# Mutating a minibinder against an MmcQ/YjbR family protein

The site on this MmcQ/YjbR family DNA-binding protein from Gemmatimonadota poses a mixed chemical problem. A binder must cover aromatic and aliphatic side chains while also accommodating positively charged lysines and arginines. No assay stands behind this work: every structure and every effect on binding is a model's prediction.

Target sequence: MSAADLPADAGPPADRNALDRVRAICLSLPEAFEQAAWGEPTFRVRKKIFAMHASAGTHHGRGRDGLWCAAPVGVQQMLVRARPDAYFIPPYVGVKGWIGIHIDAVDDAELRGLIIQSYCRIAPRKLQALVED

Starting minibinder, 92 residues: SVVLSPGMPILHLEKLLGDNKDPSPEEFKKIAEIGIKELKEVAEEYAAENPDIPKARGAVLAPPLTDEQQDVLEEFAKKEGIEIEVFLFYNN

The predicted pose of the binder on its target:
């Protein structure tokens, strides 16, 4: 594939605030809403947190803006092993398999996939059926 | 069943539930009360020794909860004056 065939659209994710990217995805999901916890945005469905933002300036983000998501058994270790530049074990919840994502290290498609995976583990089945893709 | 992580006491609710994966409402209320009171004690002690922590707070790690069960936890936390956040986990 030549350089002329590469997408010109790699419009830099760096032009967008990490939290804005997360909000755009999270708040598109059925009945999702944002609520602060411990000074950080969290994204919830039916009261339950499916994603929590961790600011770069706190120990929760490991020096970079992070997002904590629930993950299937074994996925946390696989992601951290395969891409330690993008994934980490978050504090408090990492012992139960949640995954930490360095938001600046993943594109929107990957971020969306991880967020949807977390949402679908948390949300009632009726709402899961409404998720597109 | 409270573990103190740096800056955050953590209640591992599954340890109080044990093998009872479907507690009655009365059983769950007792478990929630025990857990929240334990979490409050650790959280208040930590906050008293760390002036940068403005209010007693804690995290609750739980297996999947019904909305009613989560409400029970939140109600006890409010009564005890501790801020909690609940994170669910699944064993597949």
């Amino acid at each position: 594939m030549s350089a002329a065939d590469l997408p010109a659209d790699a419009g830099p994710p760096a032009d967008r605030n990490a939290l804005d990217r997360v909000r755009a995805i999270c708040l598109s999901l059925p009945e999702a809403f944002e609520q602060a916890a411990w000074g950080e945005p969290t994204f919830r469905v039916r009261k339950k947190i499916f994603a929590m933002h961790a600011s770069a300036g706190t120990h929760h983000g490991r020096g970079r803006d992070g997002l904590w998501c629930a993950a299937p058994v074994g996925v946390q270790q696989m992601l951290v092993r395969a891409r330690p530049d993008a994934y980490f074990i978050p504090p408090y919840v990492g012992v139960k398999g949640w995954i930490g994502i360095h938001i600046d290290a993943v594109d929107d498609a990957e971020l969306r996939g991880l967020i949807i995976q977390s949402y679908c583990r948390i949300a009632p089945r009726k709402l899961q059926a409404l998720v597109e893709d | 069943s409270v573990v103190l992580s740096p800056g955050m006491p953590i209640l591992h609710l599954e340890k109080l539930l044990g093998d009872n994966k479907d507690p009655s409402p009365e059983e769950f209320k007792k478990i929630a009360e025990i857990g929240i009171k334990e979490l409050k004690e650790v959280a208040e002690e930590y906050a008293a020794e760390n002036p940068d922590i403005p209010k007693a707070r804690g995290a609750v790690l739980a297996p999947p909860l019904t909305d009613e069960q989560q409400d029970v936890l939140e109600e006890f936390a409010k009564k005890e004056g501790i801020e909690i956040e609940v994170f669910l986990f699944y064993n597949n």

Each variant is built from, and compared with, the reference: the best design so far. Mutations always refer to the binder.

## E85Q + F89L

In strand 4, E85 lies against target A37 and W38 and forms a salt bridge with R44, while F89 rests on target K96. The variant behaves as a severely compromised binder in the prediction. Q85 keeps the packing but offers R44 only a neutral hydrogen bond, and L89 still meets K96. The lost charge pairing is a plausible cause, although the mutations are not separated.

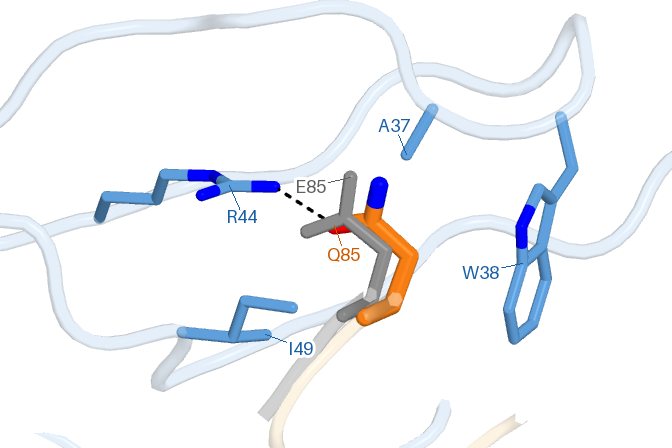
E85Q near target A37, W38, R44 and I49, with the old side chain gray, the new one orange and target residues blue. Here and below, any dashes link polar atoms that lie close in one sampled model; a bond that most other predictions lack is treated as absent in the text.

## F87L + F89N

F87 sits among target W38, I49, M52, V93 and W98, and F89 contacts target K96. In our computational screen, the pair is predicted to weaken binding greatly. No reliable pose emerges; shrinking both aromatic residues, and making one polar, may remove too much hydrophobic surface.

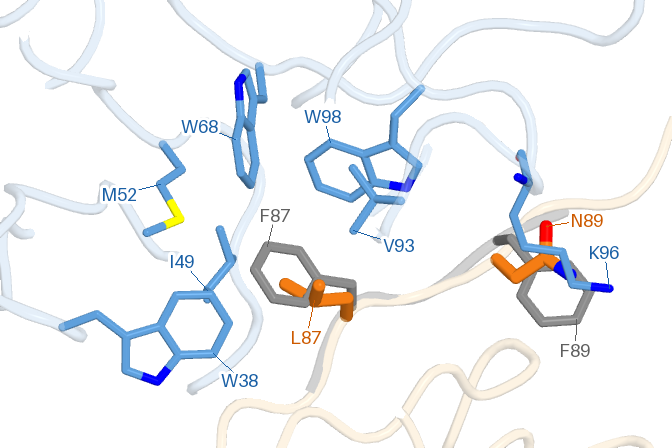
F87L + F89N overlaid on the reference pose, near target W38, I49, M52, V93, K96 and W98.

## Q70D + F89Y + N92D

Q70 in helix 3 hydrogen-bonds to the target K47 backbone, F89 meets target K96, and binder N92 grazes target P72, V73 and R121. Predicted binding deteriorates sharply. D92 gains a salt bridge to R121 and Y89 keeps its contact, but D70 loses the hydrogen bond, as does binder L65 with target K48. Those losses may outweigh the new charge pair.

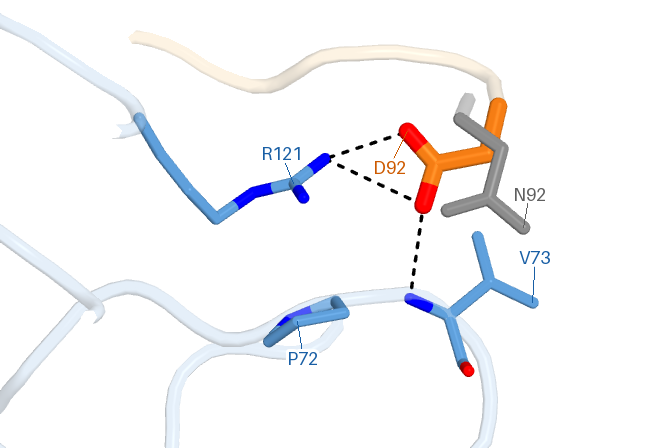
N92D near target P72, V73 and R121.

## M8D + Y90R

M8 in strand 2 packs against target W38 and Y92, while loop residue Y90 lies along target R121 and hydrogen-bonds to its backbone. Our model estimates that these mutations boost binding, and the variant becomes the reference. D8 contacts target P91 and Y92, hydrogen-bonding to the Y92 backbone, and R90 preserves the tyrosine's interactions. Binder P9 and A59 now meet Y92, and R57 meets target W38. This repacking may help, but neither mutation is isolated.

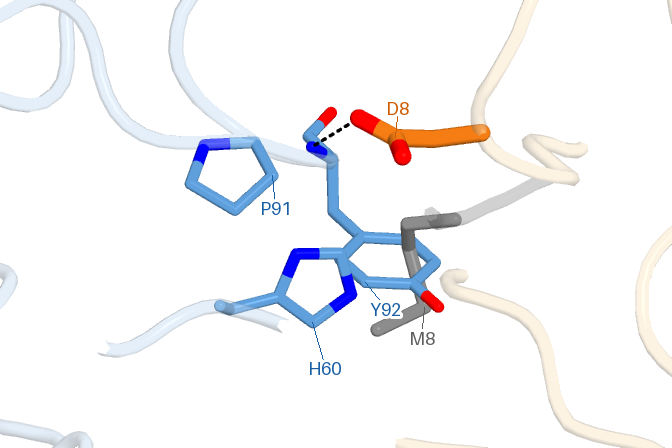
M8D near target H60, P91 and Y92, with the old binder overlaid on the new pose.

## D67Q + R90W

D67 in helix 3 rests against target K47, and R90 holds the target R121 backbone. The variant is predicted to be a much poorer binder and lacks a credible pose. Removing an acid beside lysines could be costly, as could the bulky indole.

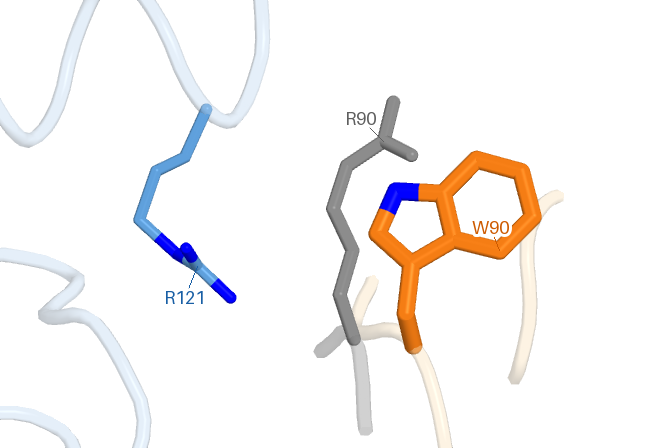
R90W overlaid on the reference pose, near target R121.

## E14L + D67E + F87M

E14 in helix 1 forms a salt bridge with target K96, D67 touches target K47, and F87 contacts target I49, M52, W68, V93 and W98. The screen predicts far weaker binding. Without a dependable pose, the deleted salt bridge and the more flexible residue at 87 remain only candidate explanations.

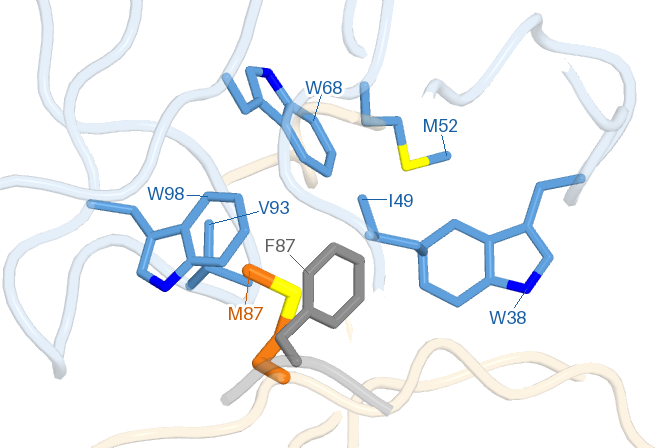
F87M overlaid on the reference pose, near target W38, I49, M52, W68, V93 and W98.

## D8L + Y46F + R57F

D8 hydrogen-bonds to the target Y92 backbone, Y46 in helix 2 to target H59, and R57 in strand 3 lies on target W38. Computed binding falls steeply. L8 packs against W38 and Y92, but both hydrogen bonds vanish and F57 merely brushes W38. Added hydrophobicity apparently fails to compensate.

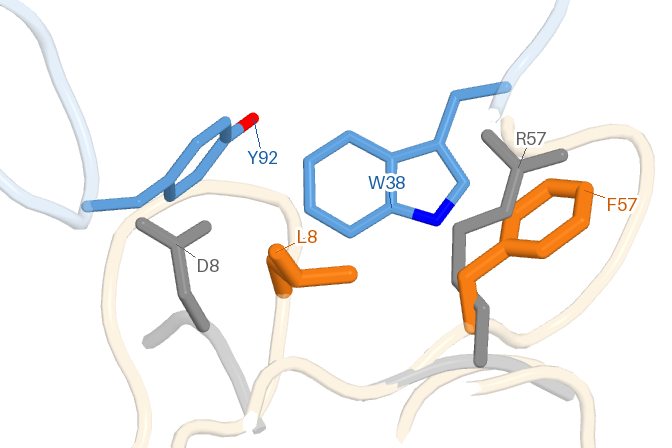
D8L + R57F near target W38 and Y92, with the old binder overlaid on the new pose.

## A47K + A59M

Binder A47 in helix 2 has no persistent target contact, and A59 in strand 3 touches target Y92. Our model estimates that the pair diminishes binding. The new lysine also makes no lasting contact, while M59 reaches target W38, W68 and Y92. The D8 side chain loses its hydrogen bond and binder P9 leaves Y92, so methionine may disturb the arrangement around D8.

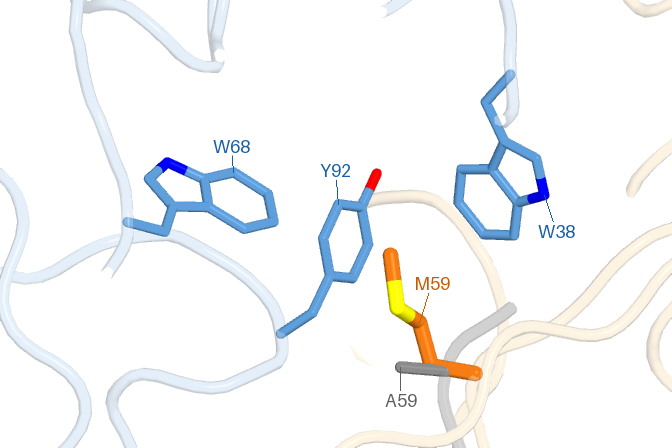
A59M near target W38, W68 and Y92.

## Y46N + V86R

Y46 hydrogen-bonds to target H59, and V86 in strand 4 only skims target I49. In the model, the variant behaves as a badly impaired binder with no settled pose. Asparagine may be too short to reach H59, and arginine may suit this basic surface poorly.

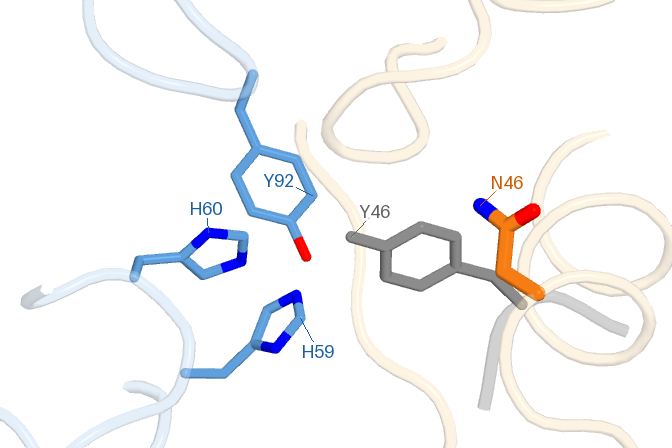
Y46N overlaid on the reference pose, near target H59, H60 and Y92.

## I10K + E83Q

I10 in strand 2 packs against target Y92, while E83 in strand 4 grazes target W38. Our screen predicts a large loss of binding and yields no trustworthy pose. Both mutations make the binder more positive, which a basic site probably disfavors.

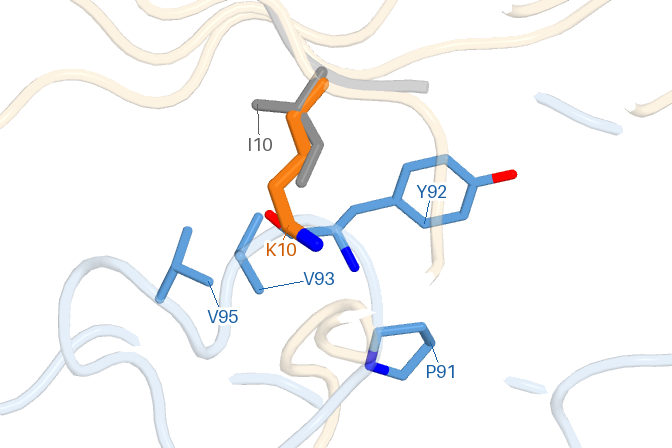
I10K overlaid on the reference pose, near target P91, Y92, V93 and V95.

## D8M + A59M

D8 contacts target P91 and Y92, and A59 also touches Y92. Predicted binding improves, and this variant becomes the reference, retaining R90. Both methionines pack against target W38 and Y92, and binder P6 regains a backbone hydrogen bond to Y92. Since A59M fares worse alongside D8 and A47K, its value may depend on a nonpolar neighbor at position 8.

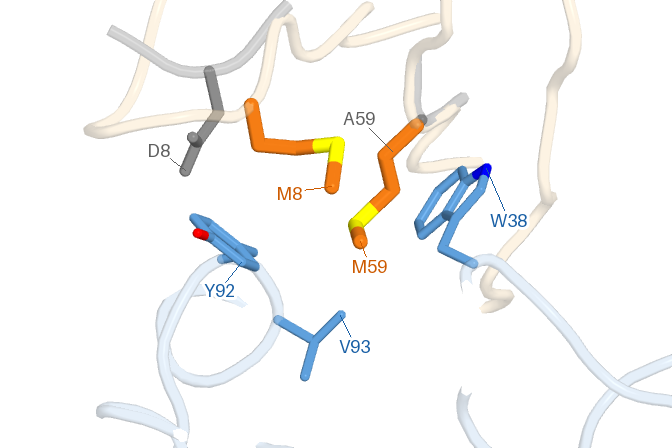
D8M + A59M near target W38, Y92 and V93, with the old binder overlaid on the new pose.

## P6D + L61E + E85G

The backbone of loop residue P6 hydrogen-bonds to target Y92, L61 in strand 3 rests on target K96, and E85 pairs with target R44. The model estimates reduced binding. D6 keeps the backbone bond, but E61 forms no salt bridge with K96, and G85 gives up both R44 and the packing on target A37 and W38. These vacated contacts probably explain the decline.

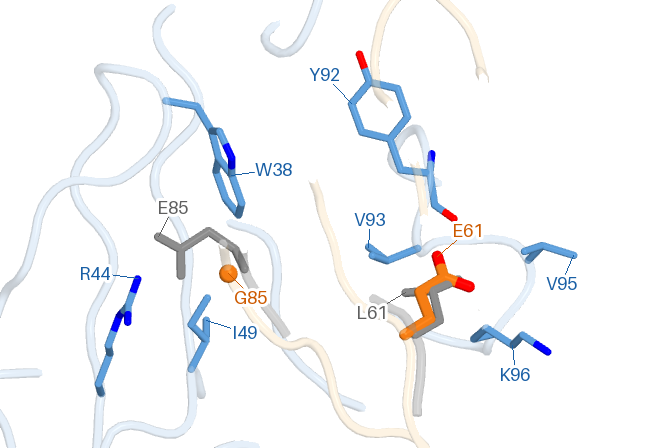
E85G + L61E near target W38, R44, I49, Y92, V93, V95 and K96.

## T66E + D71Q + F87M

Loop residue T66 skims target K48, D71 in helix 3 forms a salt bridge with target K47, and F87 occupies the hydrophobic patch around target M52 and W98. The variant is expected to bind far less well, and its pose is unresolved. The acid at 66 may not substitute for that at 71, though F87M could also contribute.

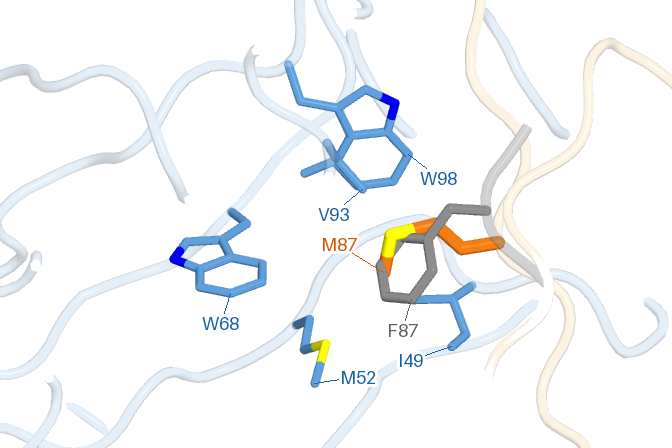
F87M near target I49, M52, W68, V93 and W98.

## R57N + E85Y

R57 lies on target W38, and E85 contacts target A37, W38 and R44. In the screen, predicted binding weakens greatly. N57 hydrogen-bonds to W38 and Y85 retains the packing, but the R44 salt bridge disappears, along with backbone bonds to target K47 and V73. This again suggests that position 85 needs its charge.

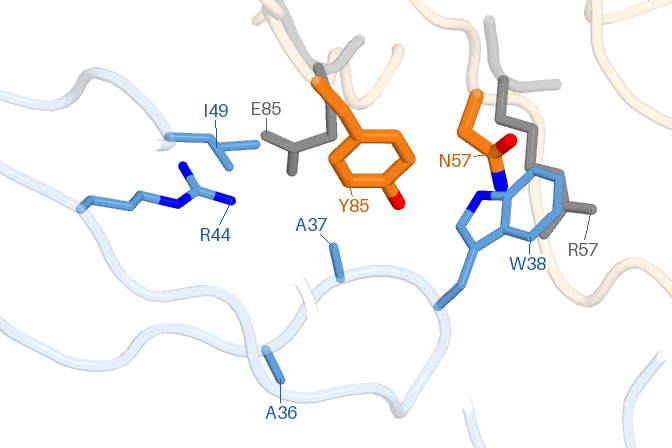
E85Y + R57N near target A36, A37, W38, R44 and I49.

## P6E + A47K + F87V

P6 bonds to target Y92 through its backbone, A47 makes no steady contact, and F87 packs against target I49, M52, V93 and W98. Computed binding improves, and all three mutations enter the reference. E6 keeps the bond and adds packing on target P91 and Y92, while the lysine stays uninvolved. V87 retains M52, V93 and W98. Binder M59 now reaches V93, and binder E83 and N92 hydrogen-bond to target W38 and R121, respectively. Compact, strand-favoring valine may allow a closer fit, but the credit cannot be assigned.

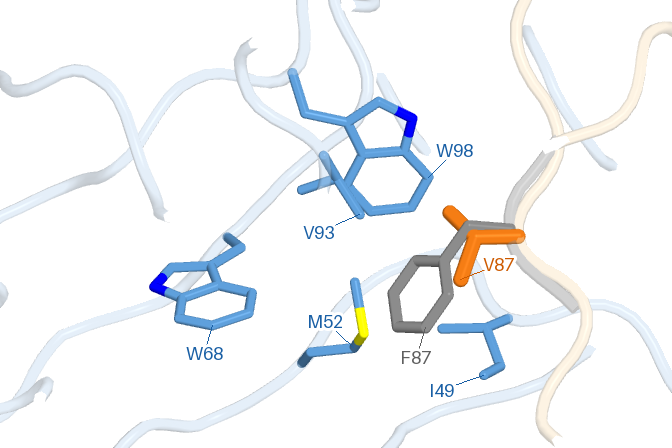
F87V near target I49, M52, W68, V93 and W98.

## E6A + L61I

E6 engages target P91 and Y92, whereas L61 only brushes target Y92, V93, V95 and K96. Our model estimates that binding diminishes. I61 packs against V93 and K96, but A6 loses its packing and backbone bond, which is the likelier cause.

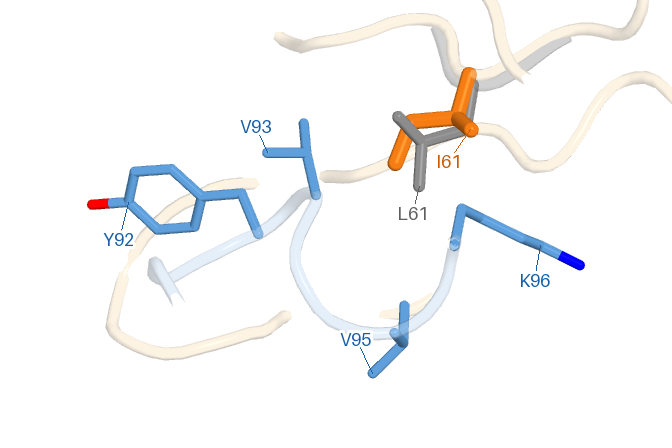
L61I near target Y92, V93, V95 and K96.

## E6M + E74Q + E85K

E6 rests on target P91 and Y92, E74 in helix 3 grazes target K47, and E85 pairs with target R44. The variant is predicted to be a severely compromised binder, with no convincing pose. Stripping these acids and placing lysine opposite R44 probably turns attraction into repulsion.

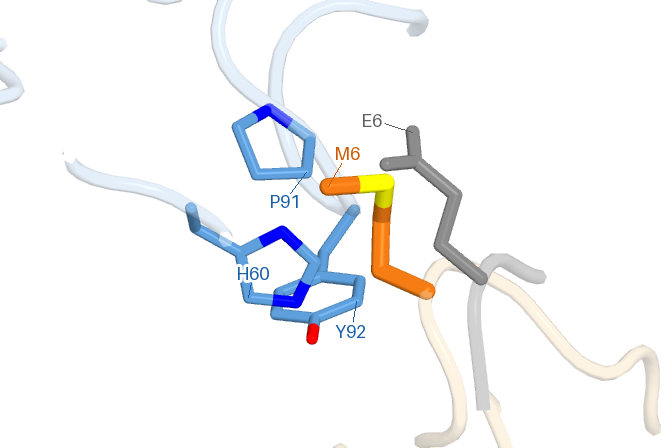
E6M overlaid on the reference pose, near target H60, P91 and Y92.

## The resulting design and what the target favors

The best design carries P6E + A47K + A59M + F87V + Y90R. It is predicted to bind far better than the start, with a confidently modelled interface.

Final sequence: SVVLSEGMPILHLEKLLGDNKDPSPEEFKKIAEIGIKELKEVAEEYKAENPDIPKARGMVLAPPLTDEQQDVLEEFAKKEGIEIEVVLFRNN

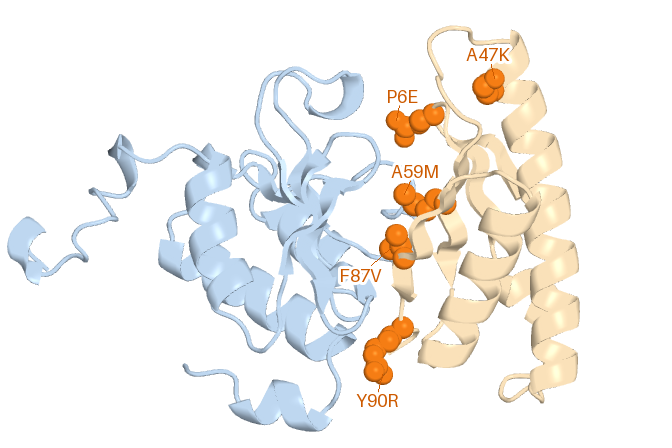
The final complex, with the target pale blue, the binder pale orange and side chains differing from the start as orange spheres.

The predictions favor nonpolar cover for target W38 and Y92, supplied by binder M8, I10 and M59, with E6 bonding to Y92 at the edge. Strand 4 carries much of the rest: V87 meets target M52, V93 and W98, the L88 backbone bonds to W98, and F89 rests on K96. Position 87 need not be aromatic, although variants containing leucine or methionine there fare poorly.

Around this center, the model favors acids facing the target's bases: E85 with R44, E14 with K96, D67 with K48 and D71 with K47. Q70 and R90 hydrogen-bond to the target backbone, the latter despite a like charge near R121.

The predictions disfavor removing the paired acids, especially E85, placing a charge at position 10, or trading hydrogen bonds for hydrophobic bulk. Because every variant combines mutations, these preferences remain inferences.